Engineer: The target is a SprT-like domain-containing protein from the unclassified Parcubacteria group.

Target sequence: MGEKIQREHIDTHHEALTVILFDCACEALGLEGYTCRSLRRKSPRGTVLRSYRLGYINLRKKVVTLEMYTYKERRPRSYPALLRTISHELAHVQRPPYRQFFKGRWINRIHYPEFYQQVKQNIVIFKQHPVLQPHFEN

Starting nanobody sequence: QVQLVESGGGLVQSGDSLRLSCTASGRTFGLPLMGWYRQAPGKRRELVADILNDGTTDYADSVKGRFTISRDNTKDTVYLQMNSLKPEDTAVYYCNALDRRTAKDYWGKGTQVTVSS

Co-folded model of the target and the binder:
């Protein structure tokens, strides 16, 4: 019953192309050994999610998991949007989380100014790459 | 860079089966997606079925339950088993592969499938 409905929401060409662009992005940034997979969430059913992530990275396993579809209608996300998510997740490799002692306690710094600068720099690099660049053009 | 060679087309009667195959050559980085499209006279080329290298498939509604796509990754070969063929299945069938290096689709020359009533 539910199994057949789930397969109707998979766009195999979209997922294959997204993974190729991910591999190309890693090559462009000089990052080796990283892989990408589709999150493949089901459509939300009347339940309001307070937040959802468009991607996350497991730094130990070197795996990026991406939401490749829109939240409600589960349509393919645009490649510029996906590449921006890819830049964000790969920036965690380039600018890793660190701990900082601040106001009497240790805190984790994950999304700090140099991290966001790296995300922007990655996008500049992608826009200059011959395989990635066409996916940013209008 | 990637060359696709189809085989298995032909003329059959309604209700018959055919098996198409397509072999890719000339690449070194793998083909994450292989599949089949078809184009009938005066119609757009349309997806019939495709398959990821992990076995995940997608089918056009018009062929679900009648057609089965499979692939042999060791031979870079994709197959389309077409059962219960109907005259509306008459078309040129094109093999398709998405190239890992260029992010471009490659196409075979096509093979004619004709289903008589």

Analyst: All structures and outcomes here are computed predictions, untested by experiment.

Engineer: Is predicted binding gained or reduced with L98F in the nanobody?

Analyst: Reduced, by a lot. L98, in CDR3, rests against the target's helical residues A16, L17 and I20, and with phenylalanine no reliable bound arrangement emerges. The ring may fit this hydrophobic patch less well than leucine does. The starting sequence remains the working design.

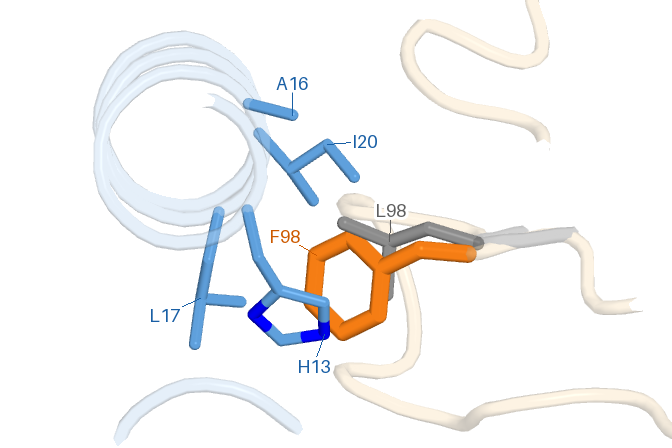
L98F is overlaid on the earlier pose beside target H13, A16, L17 and I20, with the old side chain gray, the new one orange and target residues blue. In every panel, a dashed line is a polar contact in that particular model; a bond that most other predictions lack is treated as absent in the text.

Engineer: Statement: L52F with A103Q would impair recognition of the target. True?

Analyst: True, predicted recognition is badly impaired. In CDR2, L52 lies against target T12, while A103 in CDR3 grazes target L17, I20, L21 and V131. The mutant cannot be placed with confidence and is dropped. Both replacements add bulk, so crowding is plausible at either site.

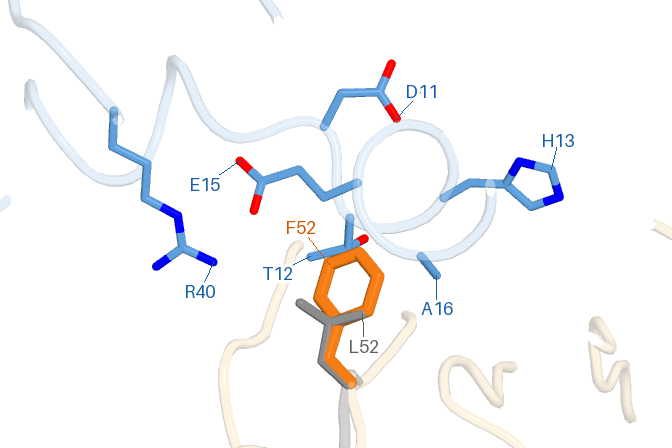
L52F is overlaid on the earlier pose near target T12, H13, A16 and R40.

Engineer: Which direction does the modelled affinity move with D58E and L98N?

Analyst: Sharply downward, so neither is kept. D58, in CDR2, sits against target T12 beforehand, but the mutant has no dependable pose. Polar asparagine seems a poor substitute for leucine on target A16, L17 and I20, though the longer acid at 58 could contribute too.

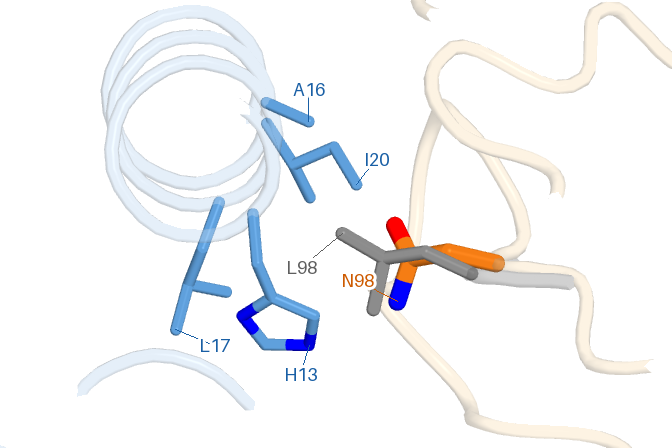
L98N is overlaid on the earlier pose beside target H13, A16, L17 and I20.

Engineer: True or false: R100F strengthens binding to the target.

Analyst: False; predicted binding gets far weaker. R100, in CDR3, forms a salt bridge with target D23. Phenylalanine has no charge to pair with that acid, which may be why no convincing complex emerges. Arginine stays.

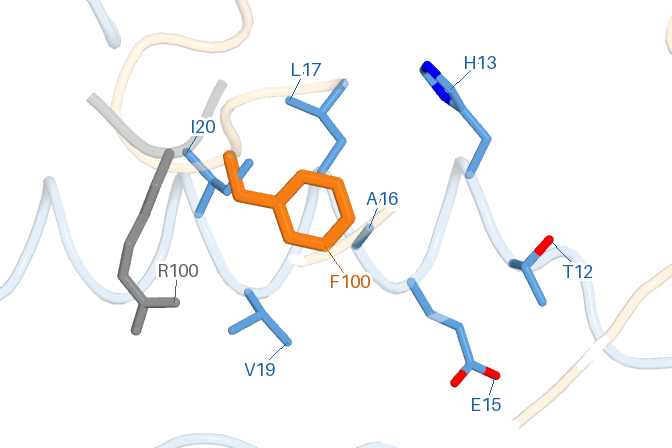
R100F is overlaid on the earlier pose, with target residues including A16, V19 and I20.

Engineer: Is binding gained or reduced with F29S?

Analyst: Gained, and the predicted gain is large. Neither residue at this CDR1 position keeps a steady contact with the target, so the contacts don't explain it. Trading a bulky ring for a small polar group might change how the loop settles. F29S enters the working design.

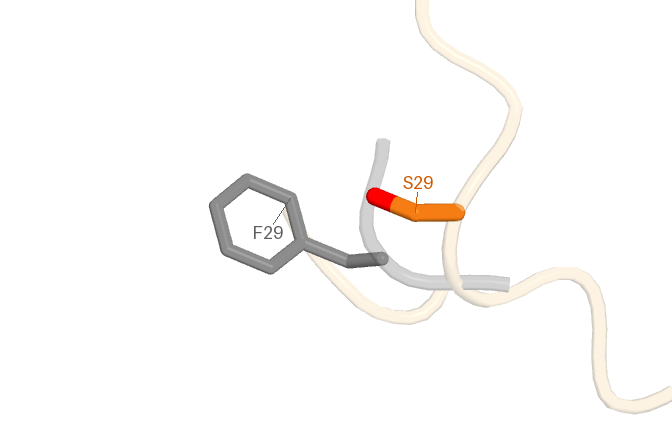
F29S is shown with the old binder overlaid on the new pose and no target residue close enough to draw.

Engineer: Statement: D99Y with D105Y would impair recognition. True?

Analyst: True, modelled recognition suffers severely. Both positions are in CDR3: D99 only brushes target I20, whereas D105 lies against target H13 and hydrogen-bonds to it. With two tyrosines the binder's placement is uncertain. Added bulk or lost charge at either site could be responsible, and both aspartates stay.

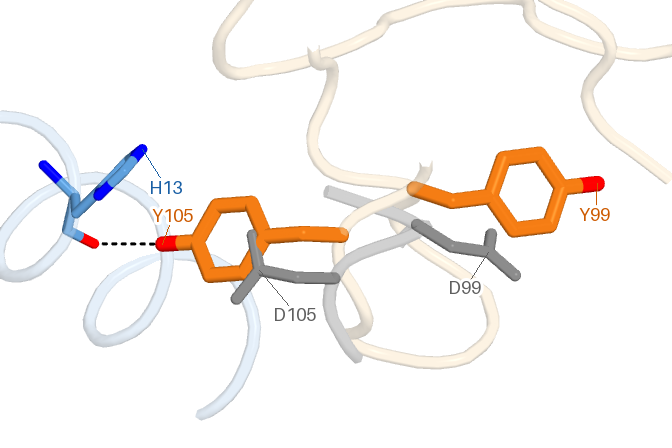
D105Y and D99Y are shown with target H13.

Engineer: Which way does the affinity move with T28L?

Analyst: Downward, in the prediction. This CDR1 position has no lasting contact with the target as either threonine or the more hydrophobic leucine, so the interface offers no direct explanation. The working design keeps T28.

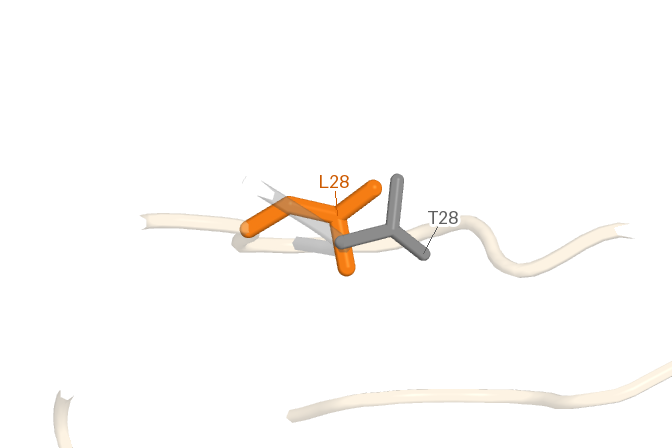
T28L is shown with no target residue near enough to draw.

Engineer: True or false: L98F with D105F strengthens binding.

Analyst: False; binding is expected to be much weaker. No trustworthy pose replaces the one with L98 on target A16, L17 and I20 and D105 on target H13. Phenylalanine cannot supply the aspartate's hydrogen bond, but L98F is already damaging alone in the starting sequence, so the part played by D105F is unclear. Neither is retained.

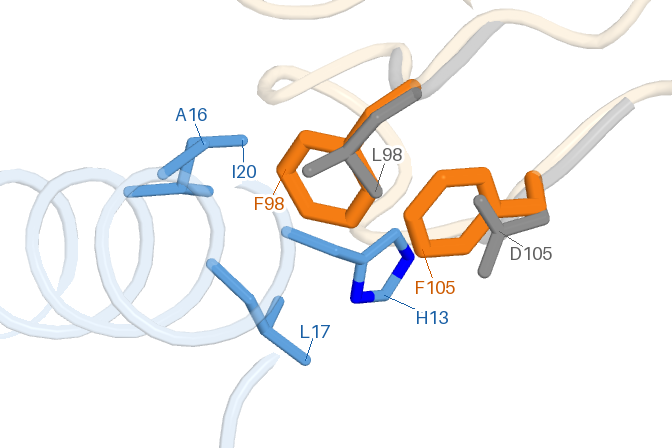
L98F and D105F are overlaid on the earlier pose beside target H13, A16, L17 and I20.

Engineer: Is binding gained or reduced with R100V and T102V?

Analyst: Greatly reduced, as modelled. In the working design, R100 leans on target I20 and D23 and forms its salt bridge with the latter, while its CDR3 neighbor T102 just reaches target V131. The mutant lacks a reliable pose and is set aside. Losing the charge pair would fit both this result and R100F, although T102V may add to the harm.

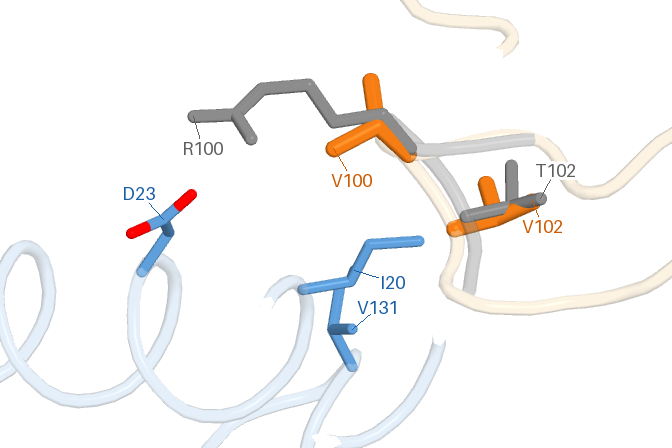
R100V and T102V are shown with target I20, D23 and V131.

Engineer: Statement: R101N with D105S would impair recognition. True?

Analyst: Not true; predicted recognition stays about steady. Position 101, in CDR3, skims target V131 with either side chain. Serine at 105 gives up the aspartate's packing against target H13 but keeps a hydrogen bond to it. That suggests a negative charge is not essential there, unless the two replacements offset each other. The working design is unchanged.

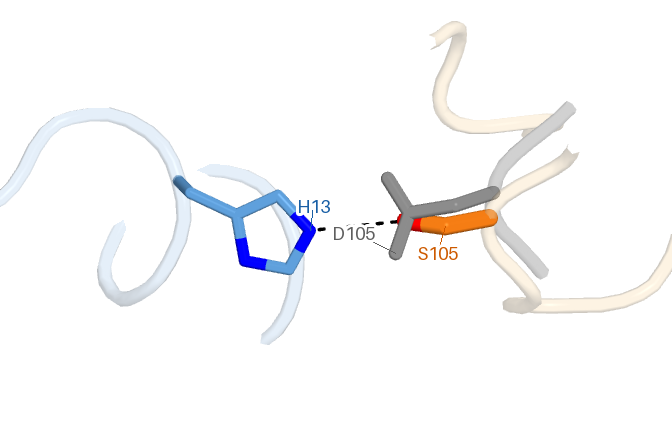
D105S is shown with target H13.

Engineer: Which direction does the computed affinity take with D58Q and A103P?

Analyst: Downward. Position 58 goes from faint contact with target H9, I10 and T12 to a hydrogen bond with T12. Proline at 103 presses on target I20 and V131, which alanine only grazes. Binder P32 and L52 also reach target A16, and binder D54 gains a salt bridge with target R40.

However, L98 loses target L17, and D105 loses both its packing and its hydrogen bond with target H13. The binder appears to shift, giving up contacts worth more than the new ones. Neither replacement carries forward.

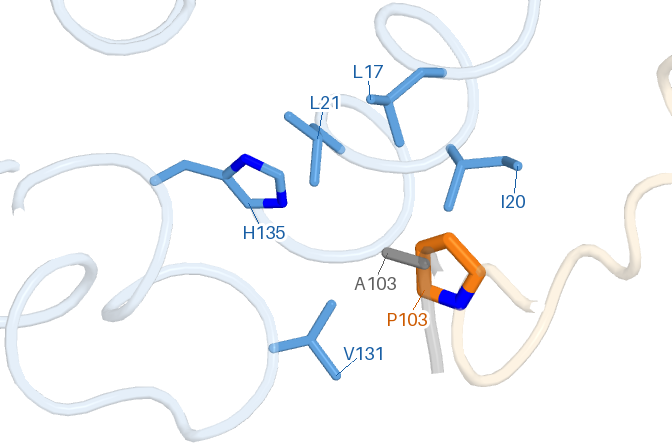
A103P is shown with target L17, I20, L21, V131 and H135.

Engineer: True or false: L98I with D105N strengthens binding.

Analyst: False; predicted binding falls steeply, and the mutant is discarded. Both replacements look conservative, yet no well-defined complex results. Isoleucine branches closer to the backbone than leucine, which could spoil the fit on target A16, L17 and I20. Asparagine alters the charge and hydrogen-bonding groups offered to target H13. Their effects cannot be separated here.

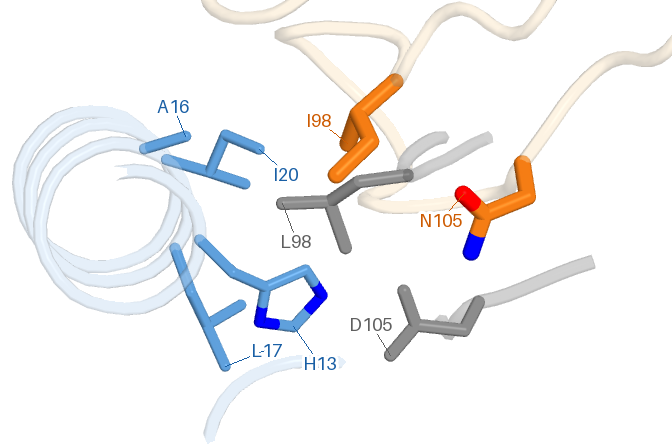
L98I and D105N are shown with target H13, A16, L17 and I20.

Engineer: Is binding gained or reduced with A103V?

Analyst: Reduced, according to the prediction. Alanine lightly touches target L17, I20, L21, V131 and H135, whereas valine sits firmly on I20 and V131. Binder L52 gains target A16, binder T56 gains target I10, and the salt bridge from binder D54 to target R40 appears again.

As in the proline mutant, L98 leaves target L17 and D105 lets go of target H13. A single replacement produces the pattern this time, suggesting that extra bulk at 103 nudges CDR3 out of place. Alanine stays.

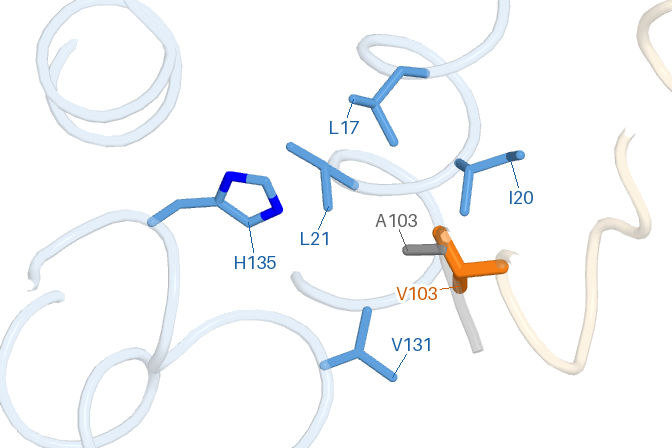
A103V is shown with target L17, I20, L21, V131 and H135.

Engineer: Statement: P32L with A103V would impair recognition. True?

Analyst: True, recognition is predicted to be far poorer. In CDR1, P32 rests on target I20, and leucine extends that contact to A16 and V19. V103 lies against target I20, and the gains at binder positions 52, 54 and 56 recur. But L98 now loses both target A16 and L17, and D105 loses its hydrogen bond to target H13.

The drop is larger than with A103V alone, so P32L seems to add harm in this pairing, perhaps by competing with L98 for the same stretch of helix. Neither is adopted.

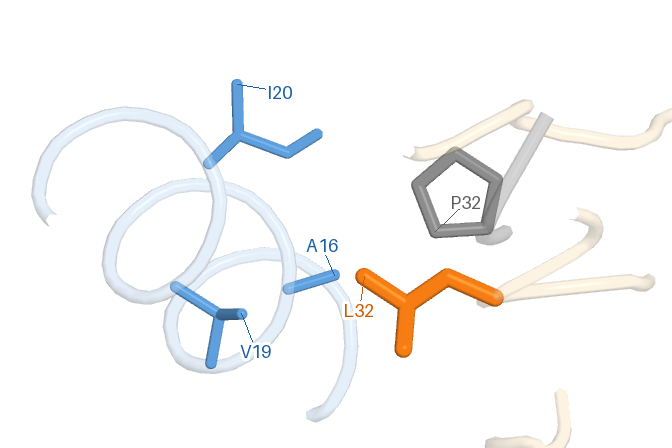
P32L is shown with target A16, V19 and I20.

Engineer: Which way does the expected affinity move with D58L?

Analyst: Downward. Leucine settles against target T12, where aspartate only skims H9, I10 and T12. Closer contact brings no benefit, possibly because this fairly polar edge of the site suits a hydrophobic side chain poorly. The replacement is not kept.

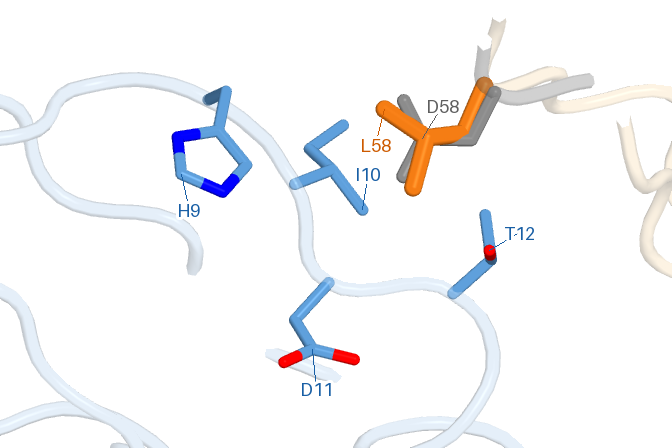
D58L is shown with target H9, I10, D11 and T12.

Engineer: True or false: G30S with D58N strengthens binding.

Analyst: True, predicted binding improves, and both join the working design. Position 30, in CDR1, has no stable target contact before or after, and N58 retains only a light touch on target T12, so the contacts don't account for the gain. Serine might restrain the loop, or asparagine might help by removing a negative charge near target D11 while staying polar. Neither can take the credit alone.

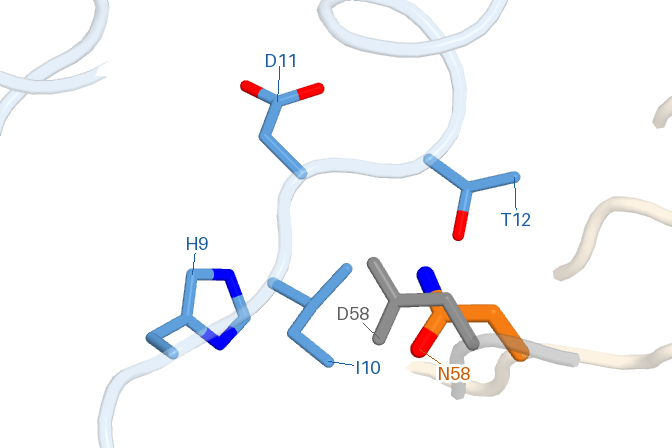
D58N is shown with target H9, I10, D11 and T12.

Engineer: Which design comes out best overall?

Analyst: The one carrying F29S, G30S and D58N. It is predicted to be far better than the start, and its interface is modelled with confidence.

Final sequence: QVQLVESGGGLVQSGDSLRLSCTASGRTSSLPLMGWYRQAPGKRRELVADILNDGTTNYADSVKGRFTISRDNTKDTVYLQMNSLKPEDTAVYYCNALDRRTAKDYWGKGTQVTVSS

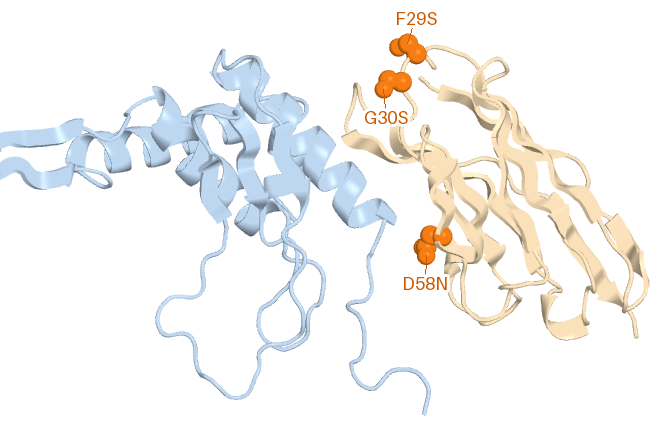
The whole final complex is shown with the target pale blue, the binder pale orange and the side chains from F29S, G30S and D58N as orange spheres.

Engineer: What does this target want from a binder?

Analyst: The predictions favor a CDR3 fitted closely to the target's helical surface. That means leucine at 98 on target A16, L17 and I20, and arginine at 100 lying on target I20 and pairing with D23. Position 105 appears to need a small hydrogen-bonding partner for target H13, with aspartate retained and serine tolerated alongside R101N. Position 103 does best as the small alanine, whose backbone hydrogen-bonds to target H135 in the final design. Binder L33, D50 and L52 complete the interface around target T12, with L33 also on H13, though 33 and 50 are never varied.

Outside that core, the predictions favor serine at 29, and serine at 30 together with asparagine at 58, all with little or no target contact. They disfavor leucine at 28 or 58, larger side chains at 103, and every mutant tried that replaces L98 or R100 or introduces an aromatic ring. New contacts are best avoided when they cost the binder its hold on target H13 and L17.